Researcher: A proline stands in an aspartate-bearing loop beside the helices that form this site. The target is a protein-tyrosine-phosphatase, and the binder is an 82-residue minibinder.

Target sequence: MLQLCKITDALLIGNARSACSDELIGREGVTLCVNVSKQQPFPSARVGTLRVPVYDDPNENLYKYFDRCADAVQDEAGRGGRTVVYCKNGRSRSATVCVAYLMKHRSLSLTDAFQEGGTVVQ

Starting binder: MTRDEKVVSIFYFVNFYKGNPKYAEYREEVIRKMVEVVFGDLLSDEEKEKYTEEFVEKAKNMSAQEFVEYLEKVLDELLKNQ

Folding the sequences together gives this model.
Amino acid sequence: MLQLCKITDALLIGNARSACSDELIGREGVTLCVNVSKQQPFPSARVGTLRVPVYDDPNENLYKYFDRCADAVQDEAGRGGRTVVYCKNGRSRSATVCVAYLMKHRSLSLTDAFQEGGTVVQ
Amino acid sequence: MTRDEKVVSIFYFVNFYKGNPKYAEYREEVIRKMVEVVFGDLLSDEEKEKYTEEFVEKAKNMSAQEFVEYLEKVLDELLKNQ
């Protein structure tokens, strides 16, 4: 089933198949796509784009992108936009970026960010 | 790595294997990598092996959320004792 899961009013998470649905992107009012993958596509819709080119591999150094991604999500929210963060499967890389955002810009403890961003993501 | 970077990385590693239906196959490999990456600058080589074994056993009996919280507490104790 294609869907984008709400983390905040301005932040959604999903897998690549859902994030590449132009209908779903338009319906959800997405203005920025943060693509945490090396090879997954962007949607055809006219939206902002940010690629974090990492494989789904524990040897990838994802932590070096946390600040850039968290700040991009916050900046987009600040201008009234709405971001989807996604990777191929929507389970690990994208969830991690969402947790990094929640801790940095929502001042959540890891426990609270985990509940909002981590355990509800497929 | 800052403390916050270590904490988010703990989440990444735990979510990486626990999000997989076959997580038991990956558990020790991912935990060993996590110990090296997140805890390695705080531990001797002997301690890395000890903590890896302990963390693998803890992971068997905890939910993903419980395990992340446990690891954060361990991290904070190690950082306090530096």

How do they meet?

Modeller: All structures and binding effects here are computed predictions, not laboratory measurements. That proline is target P58, touched by binder F13, F16 and K33. The binder's first helix lays V7, V8, F11 and Y12 against the target's helices, while its fourth covers target L110 and F114. Each mutant is compared with the template, the best design so far.

Researcher: What does K33R + A64M do to the binder?

Modeller: It is predicted to be beneficial and becomes the template. In the second helix, R33 keeps lysine's hydrogen bond to target N59 and also bonds to its backbone, though packing there and on P58 is lost. In the fourth, M64 rests against target F114, which alanine hardly reached. Either change could supply the gain.

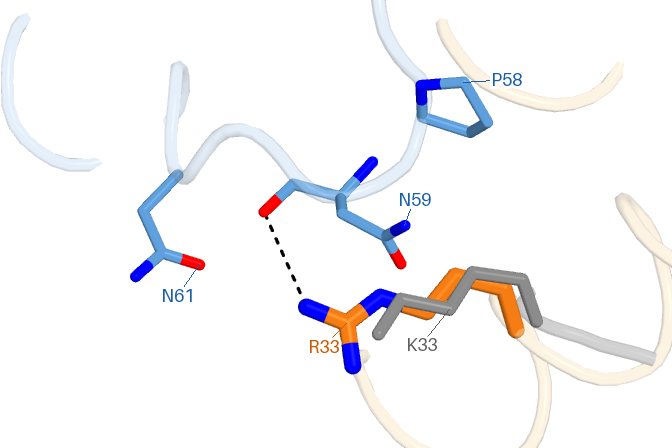
K33R beside target P58, N59 and N61, with the old side chain gray, the new one orange and target residues blue. The close-ups each come from a single predicted structure, whose polar contacts are dashed; the text follows the consensus of the predictions, so the two can differ.

Researcher: And S9N + R33Q?

Modeller: The pair is predicted to be strongly deleterious. No reliable binding arrangement emerges, so the new contacts are unknown. Binder S9 only grazed target Y63 and F66, while R33 bonded to target N59; either change could be responsible.

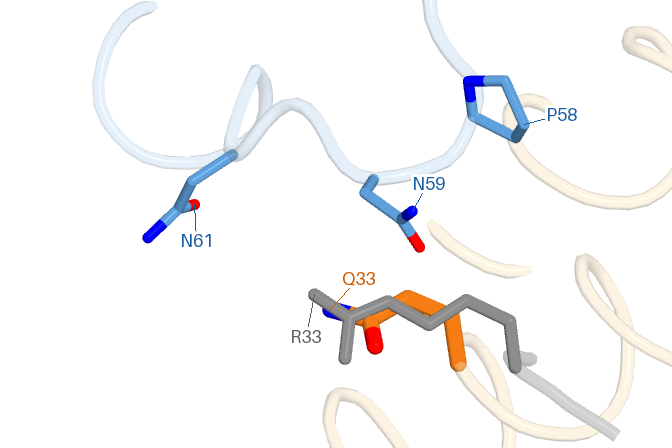
R33Q with target P58, N59 and N61.

Researcher: How does F11L + V68L fare?

Modeller: It is predicted to be deleterious. L11 retains target V99 and F114 and adds L110, but gives up A95 and T96. L68 loses steady contact with the target, and binder N15 loses its bond to the backbone of target R91. Leucine may fill the space at 11 less well than a broad ring, though that change is not isolated.

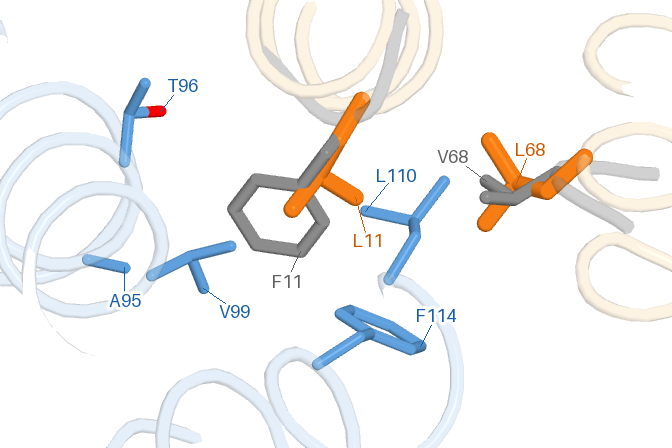
F11L + V68L with target A95, T96, V99, L110 and F114.

Researcher: What about V7F + S9A?

Modeller: This mutant is predicted to be strongly deleterious, and cannot be placed on the target with confidence. Binder V7 sat against target M103 and L110, where a ring might not fit, but removing the S9 hydroxyl could also matter.

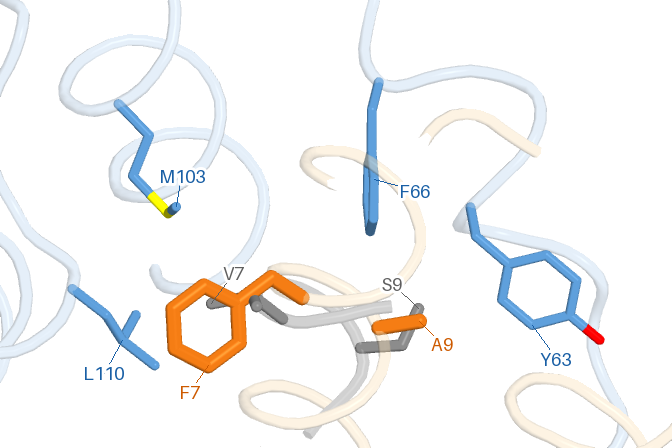
V7F + S9A with target Y63, F66, M103 and L110.

Researcher: What happens with R33K + M64S?

Modeller: The effect is predicted to be deleterious. K33 touches target N59 without arginine's hydrogen bonds, and little S64 scarcely reaches target F114. Binder V68 regains contact with that ring, apparently without making up the difference.

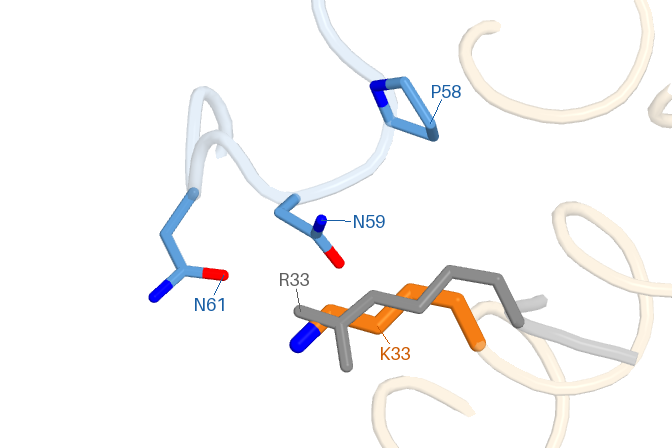
R33K near target P58, N59 and N61.

Researcher: And S9F alone?

Modeller: It is predicted to be strongly deleterious, leaving no dependable placement. Serine hardly touched target Y63 and F66, yet there may be little room around it in the first helix. The asparagine and alanine mutants also fared badly; crowding would not explain alanine, but both carried a second change.

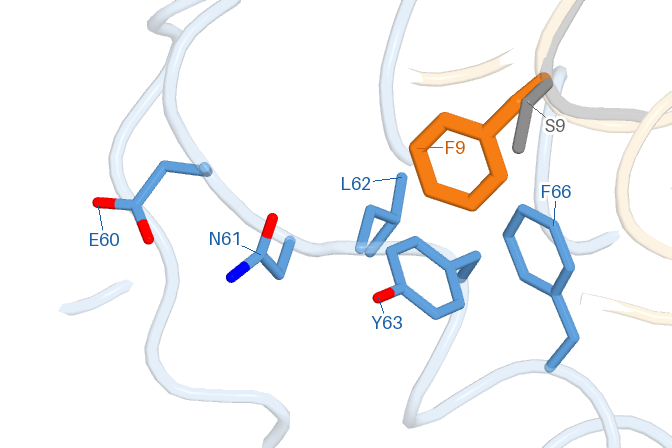
S9F overlaid on the earlier design's pose, with target E60, N61, L62, Y63 and F66.

Researcher: What does F16L + R33S do?

Modeller: Together they are predicted to be deleterious. L16 keeps target D56 and P58 but loses D57, and S33 no longer bonds to target N59. Both changes draw back from the same loop, a plausible cause of the decline.

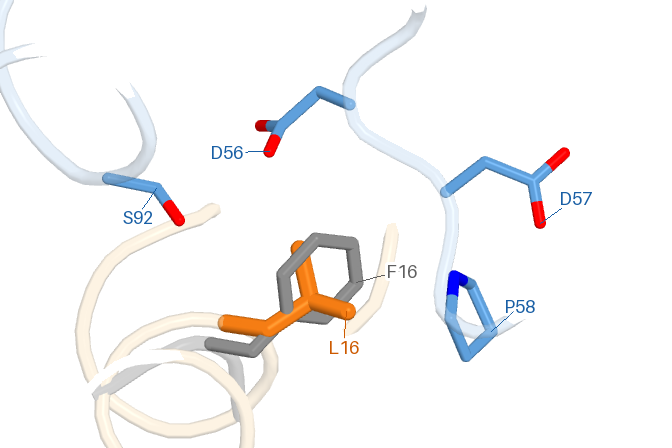
F16L with target D56, D57, P58 and S92.

Researcher: How about E5Q + Q65L?

Modeller: That is predicted to be beneficial, and both changes enter the template. Binder E5 lay near the similarly negative target D67; neutral Q5 instead lies against target F66. L65 keeps target F114 and adds T111. Reduced repulsion, better nonpolar packing or both may account for it.

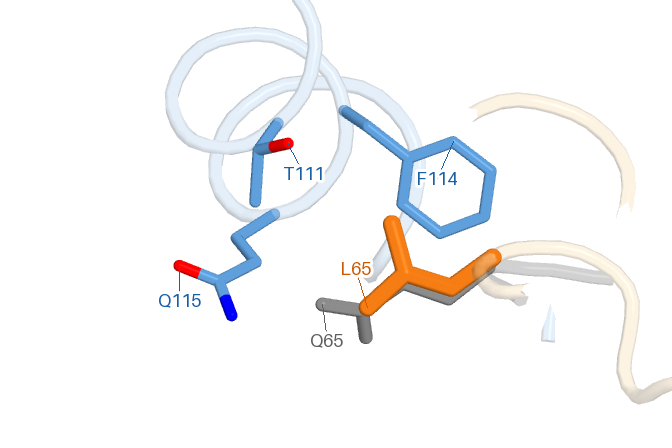
Q65L with target T111, F114 and Q115.

Researcher: What about Y12L?

Modeller: This single change is predicted to be strongly deleterious. Leucine still meets target L62 and T96, but loses the packing on R93 and the hydrogen bond to the D57 backbone. Tyrosine seems to suit this spot because its ring rests on the helices while its hydroxyl can reach the loop.

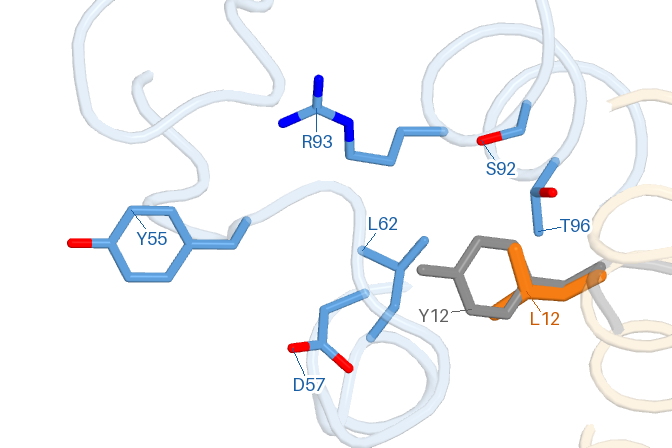
Y12L among target Y55, D57, L62, S92, R93 and T96.

Researcher: And Y23I + E69H?

Modeller: It is predicted to be neutral, so the template stays. Y23, in a binder loop, only brushed target D56, and isoleucine makes no lasting contact. H69 forfeits glutamate's hydrogen bond to target T111. Binder Y12 gains contacts with target D56, D57 and P58, which may compensate.

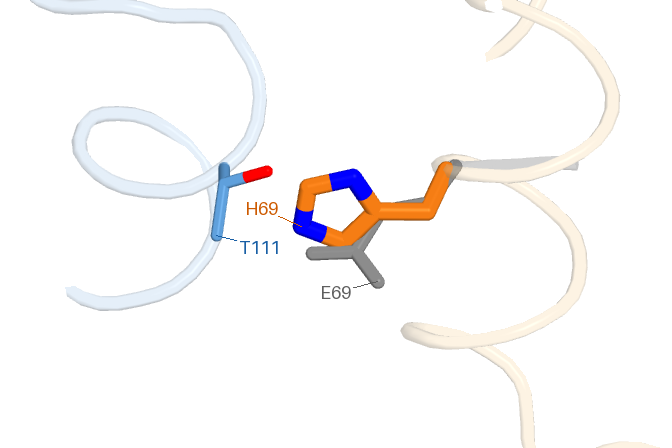
E69H beside target T111.

Researcher: What comes of V8T?

Modeller: It is predicted to be strongly deleterious, with no convincing bound structure. Valine nestled among target F66, V99 and A100. Threonine has nearly the same shape but trades a methyl for a hydroxyl, so the likely cost is burying a polar group in a nonpolar patch.

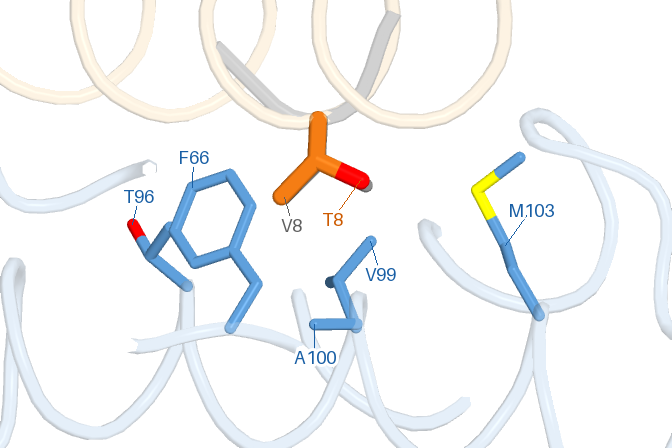
V8T overlaid on the earlier design's pose, with target F66, T96, V99, A100 and M103.

Researcher: And M1I + E72W?

Modeller: The combination is predicted to be strongly deleterious. I1 still touches target Y63, and W72 still touches target L110. Binder V68 loses target L110 and binder Y12 loses target R93, but other contacts form, and these shifts do not clearly explain so large a drop.

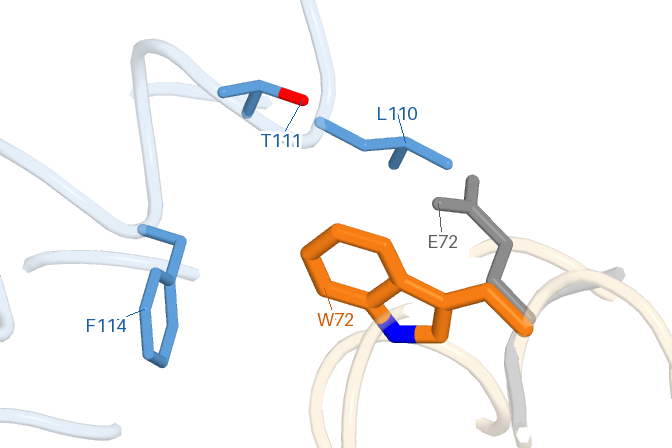
E72W with target L110, T111 and F114.

Researcher: How does D4F fare?

Modeller: It is predicted to be strongly beneficial and joins the template. Near the start of the first helix, aspartate merely skimmed target M103. Phenylalanine lies against target F66, D67, A100 and K104. It probably extends the nonpolar contact around binder V8, while also removing a negative charge near target D67.

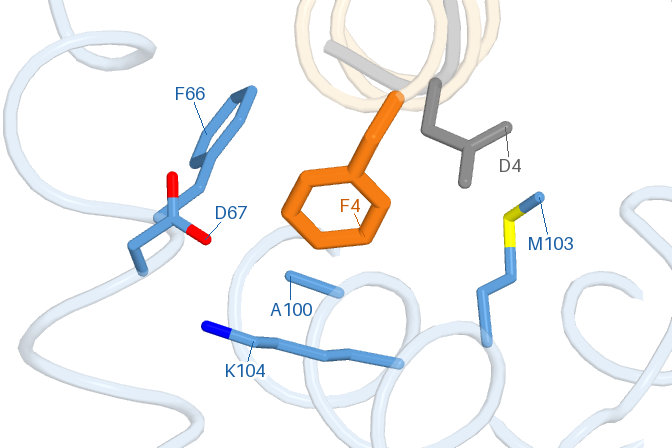
D4F with target F66, D67, A100, M103 and K104.

Researcher: What about Q5Y + V37Q?

Modeller: This pair is predicted to be strongly deleterious. Position 5 trades target Y63 for F66 and D67, even hydrogen bonding to the latter, while binder F4 loses its contact with D67. Q37 touches target Y63 as valine did. Tyrosine may compete with F4, or polar glutamine may suit its spot poorly; the contacts do not settle it.

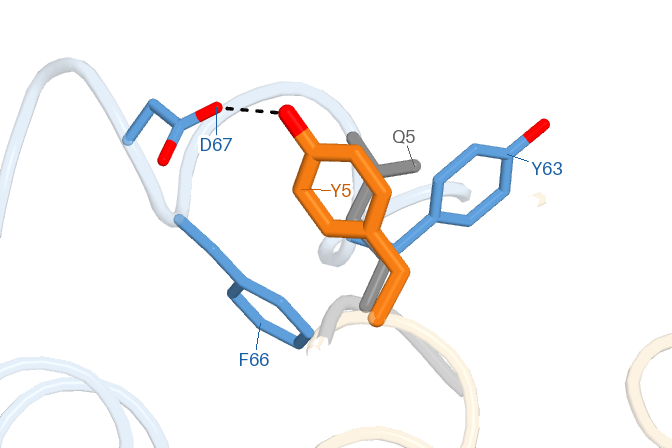
Q5Y with target Y63, F66 and D67.

Researcher: And G19V?

Modeller: The change is predicted to be beneficial and is carried forward. At the far end of the first helix, glycine made only glancing contact with target V121. Valine provides a side chain to lean on target R91, which plausibly helps. Binder Y12 also gains a hydrogen bond to target D56, although binder R33 loses its bond to the backbone of target N59.

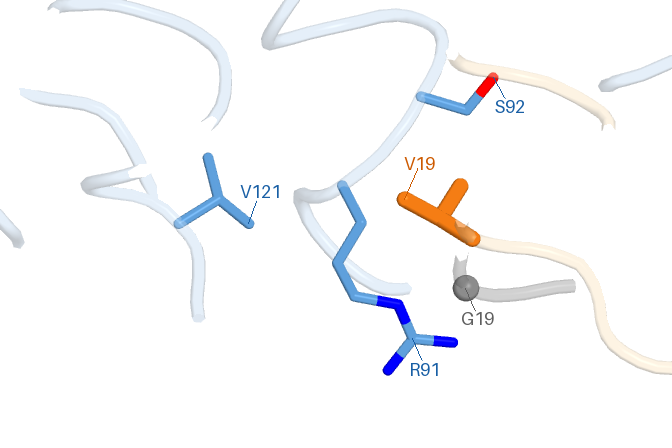
G19V with target R91, S92 and V121.

Researcher: What does F16M + E69Q do?

Modeller: It is predicted to be beneficial, giving a new template. M16 covers target D56, D57 and P58 as phenylalanine did, and Q69 hydrogen bonds to target T111, which glutamate only touched in the preceding template. Binder Y23 also settles against target D57 and P58. Flexible methionine may accommodate the loop better, but neither change can be credited alone.

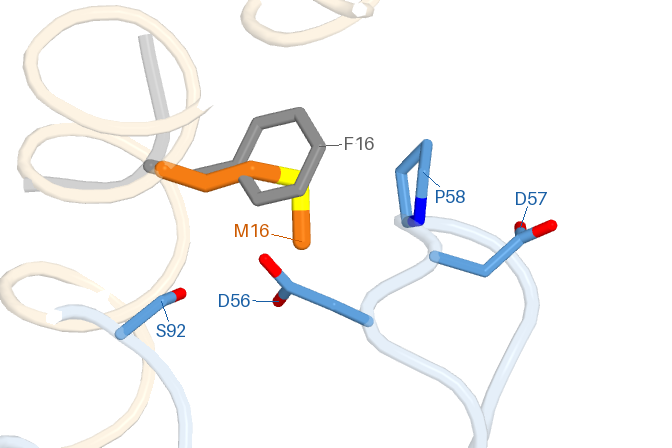
F16M with target D56, D57, P58 and S92.

Researcher: How about Y12L + M16E?

Modeller: This mutant is predicted to be deleterious. L12 loses the hydrogen bonds to target D56 and D57 and the packing on R93. E16 bonds to target S92 and keeps P58, but brings a negative charge close to D56. The earlier Y12L result suggests that losing tyrosine is enough to explain the decline, so glutamate's own effect is uncertain.

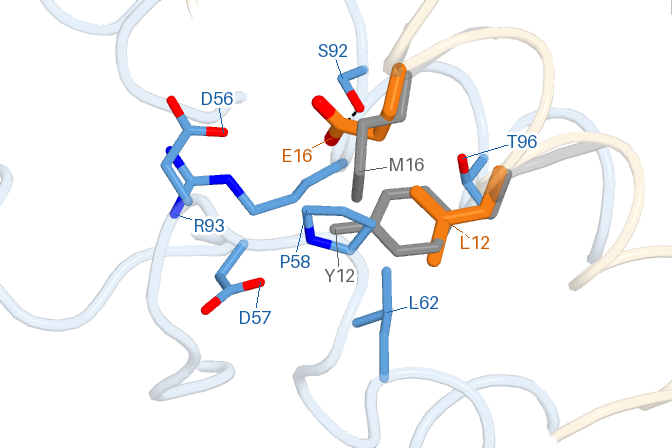
Y12L + M16E with target D56, D57, P58, L62, S92, R93 and T96.

Researcher: Which design comes out best overall?

Modeller: The one carrying D4F + E5Q + F16M + G19V + K33R + A64M + Q65L + E69Q. It is predicted to be far better than the start, with a confidently modelled interface.

Final binder: MTRFQKVVSIFYFVNMYKVNPKYAEYREEVIRRMVEVVFGDLLSDEEKEKYTEEFVEKAKNMSMLEFVQYLEKVLDELLKNQ

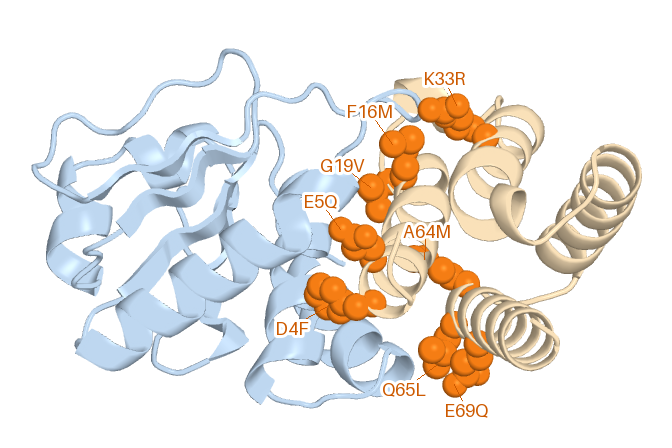
The whole final complex, with the target pale blue, the binder pale orange and side chains that differ from the start as orange spheres.

Researcher: So what does this target want from a binder?

Modeller: The predictions favor a first helix that carries most of the interface. Single changes give the clearest evidence: phenylalanine at binder position 4 and nonpolar valine at 8 against target F66 and A100, tyrosine at 12 linking the target's helices to its acidic loop, and valine at 19 against target R91.

Paired changes lend less certain support to binder V7 and F11 on the target's helices, neutral Q5 near target D67, and M16 and R33 on the loop around target P58, one packing and the other donating hydrogen bonds. On the binder's fourth helix, they favor nonpolar M64 and L65 over target F114, with Q69 bonding to target T111.

The predictions argue against a bulky ring at binder position 9, a hydroxyl at 8 and leucine at 12. More tentatively, they discourage large aromatics at 5, 7 and 72, shorter side chains at 11, 33 and 64, a polar residue at 37, and acidic groups facing target D56 or D67.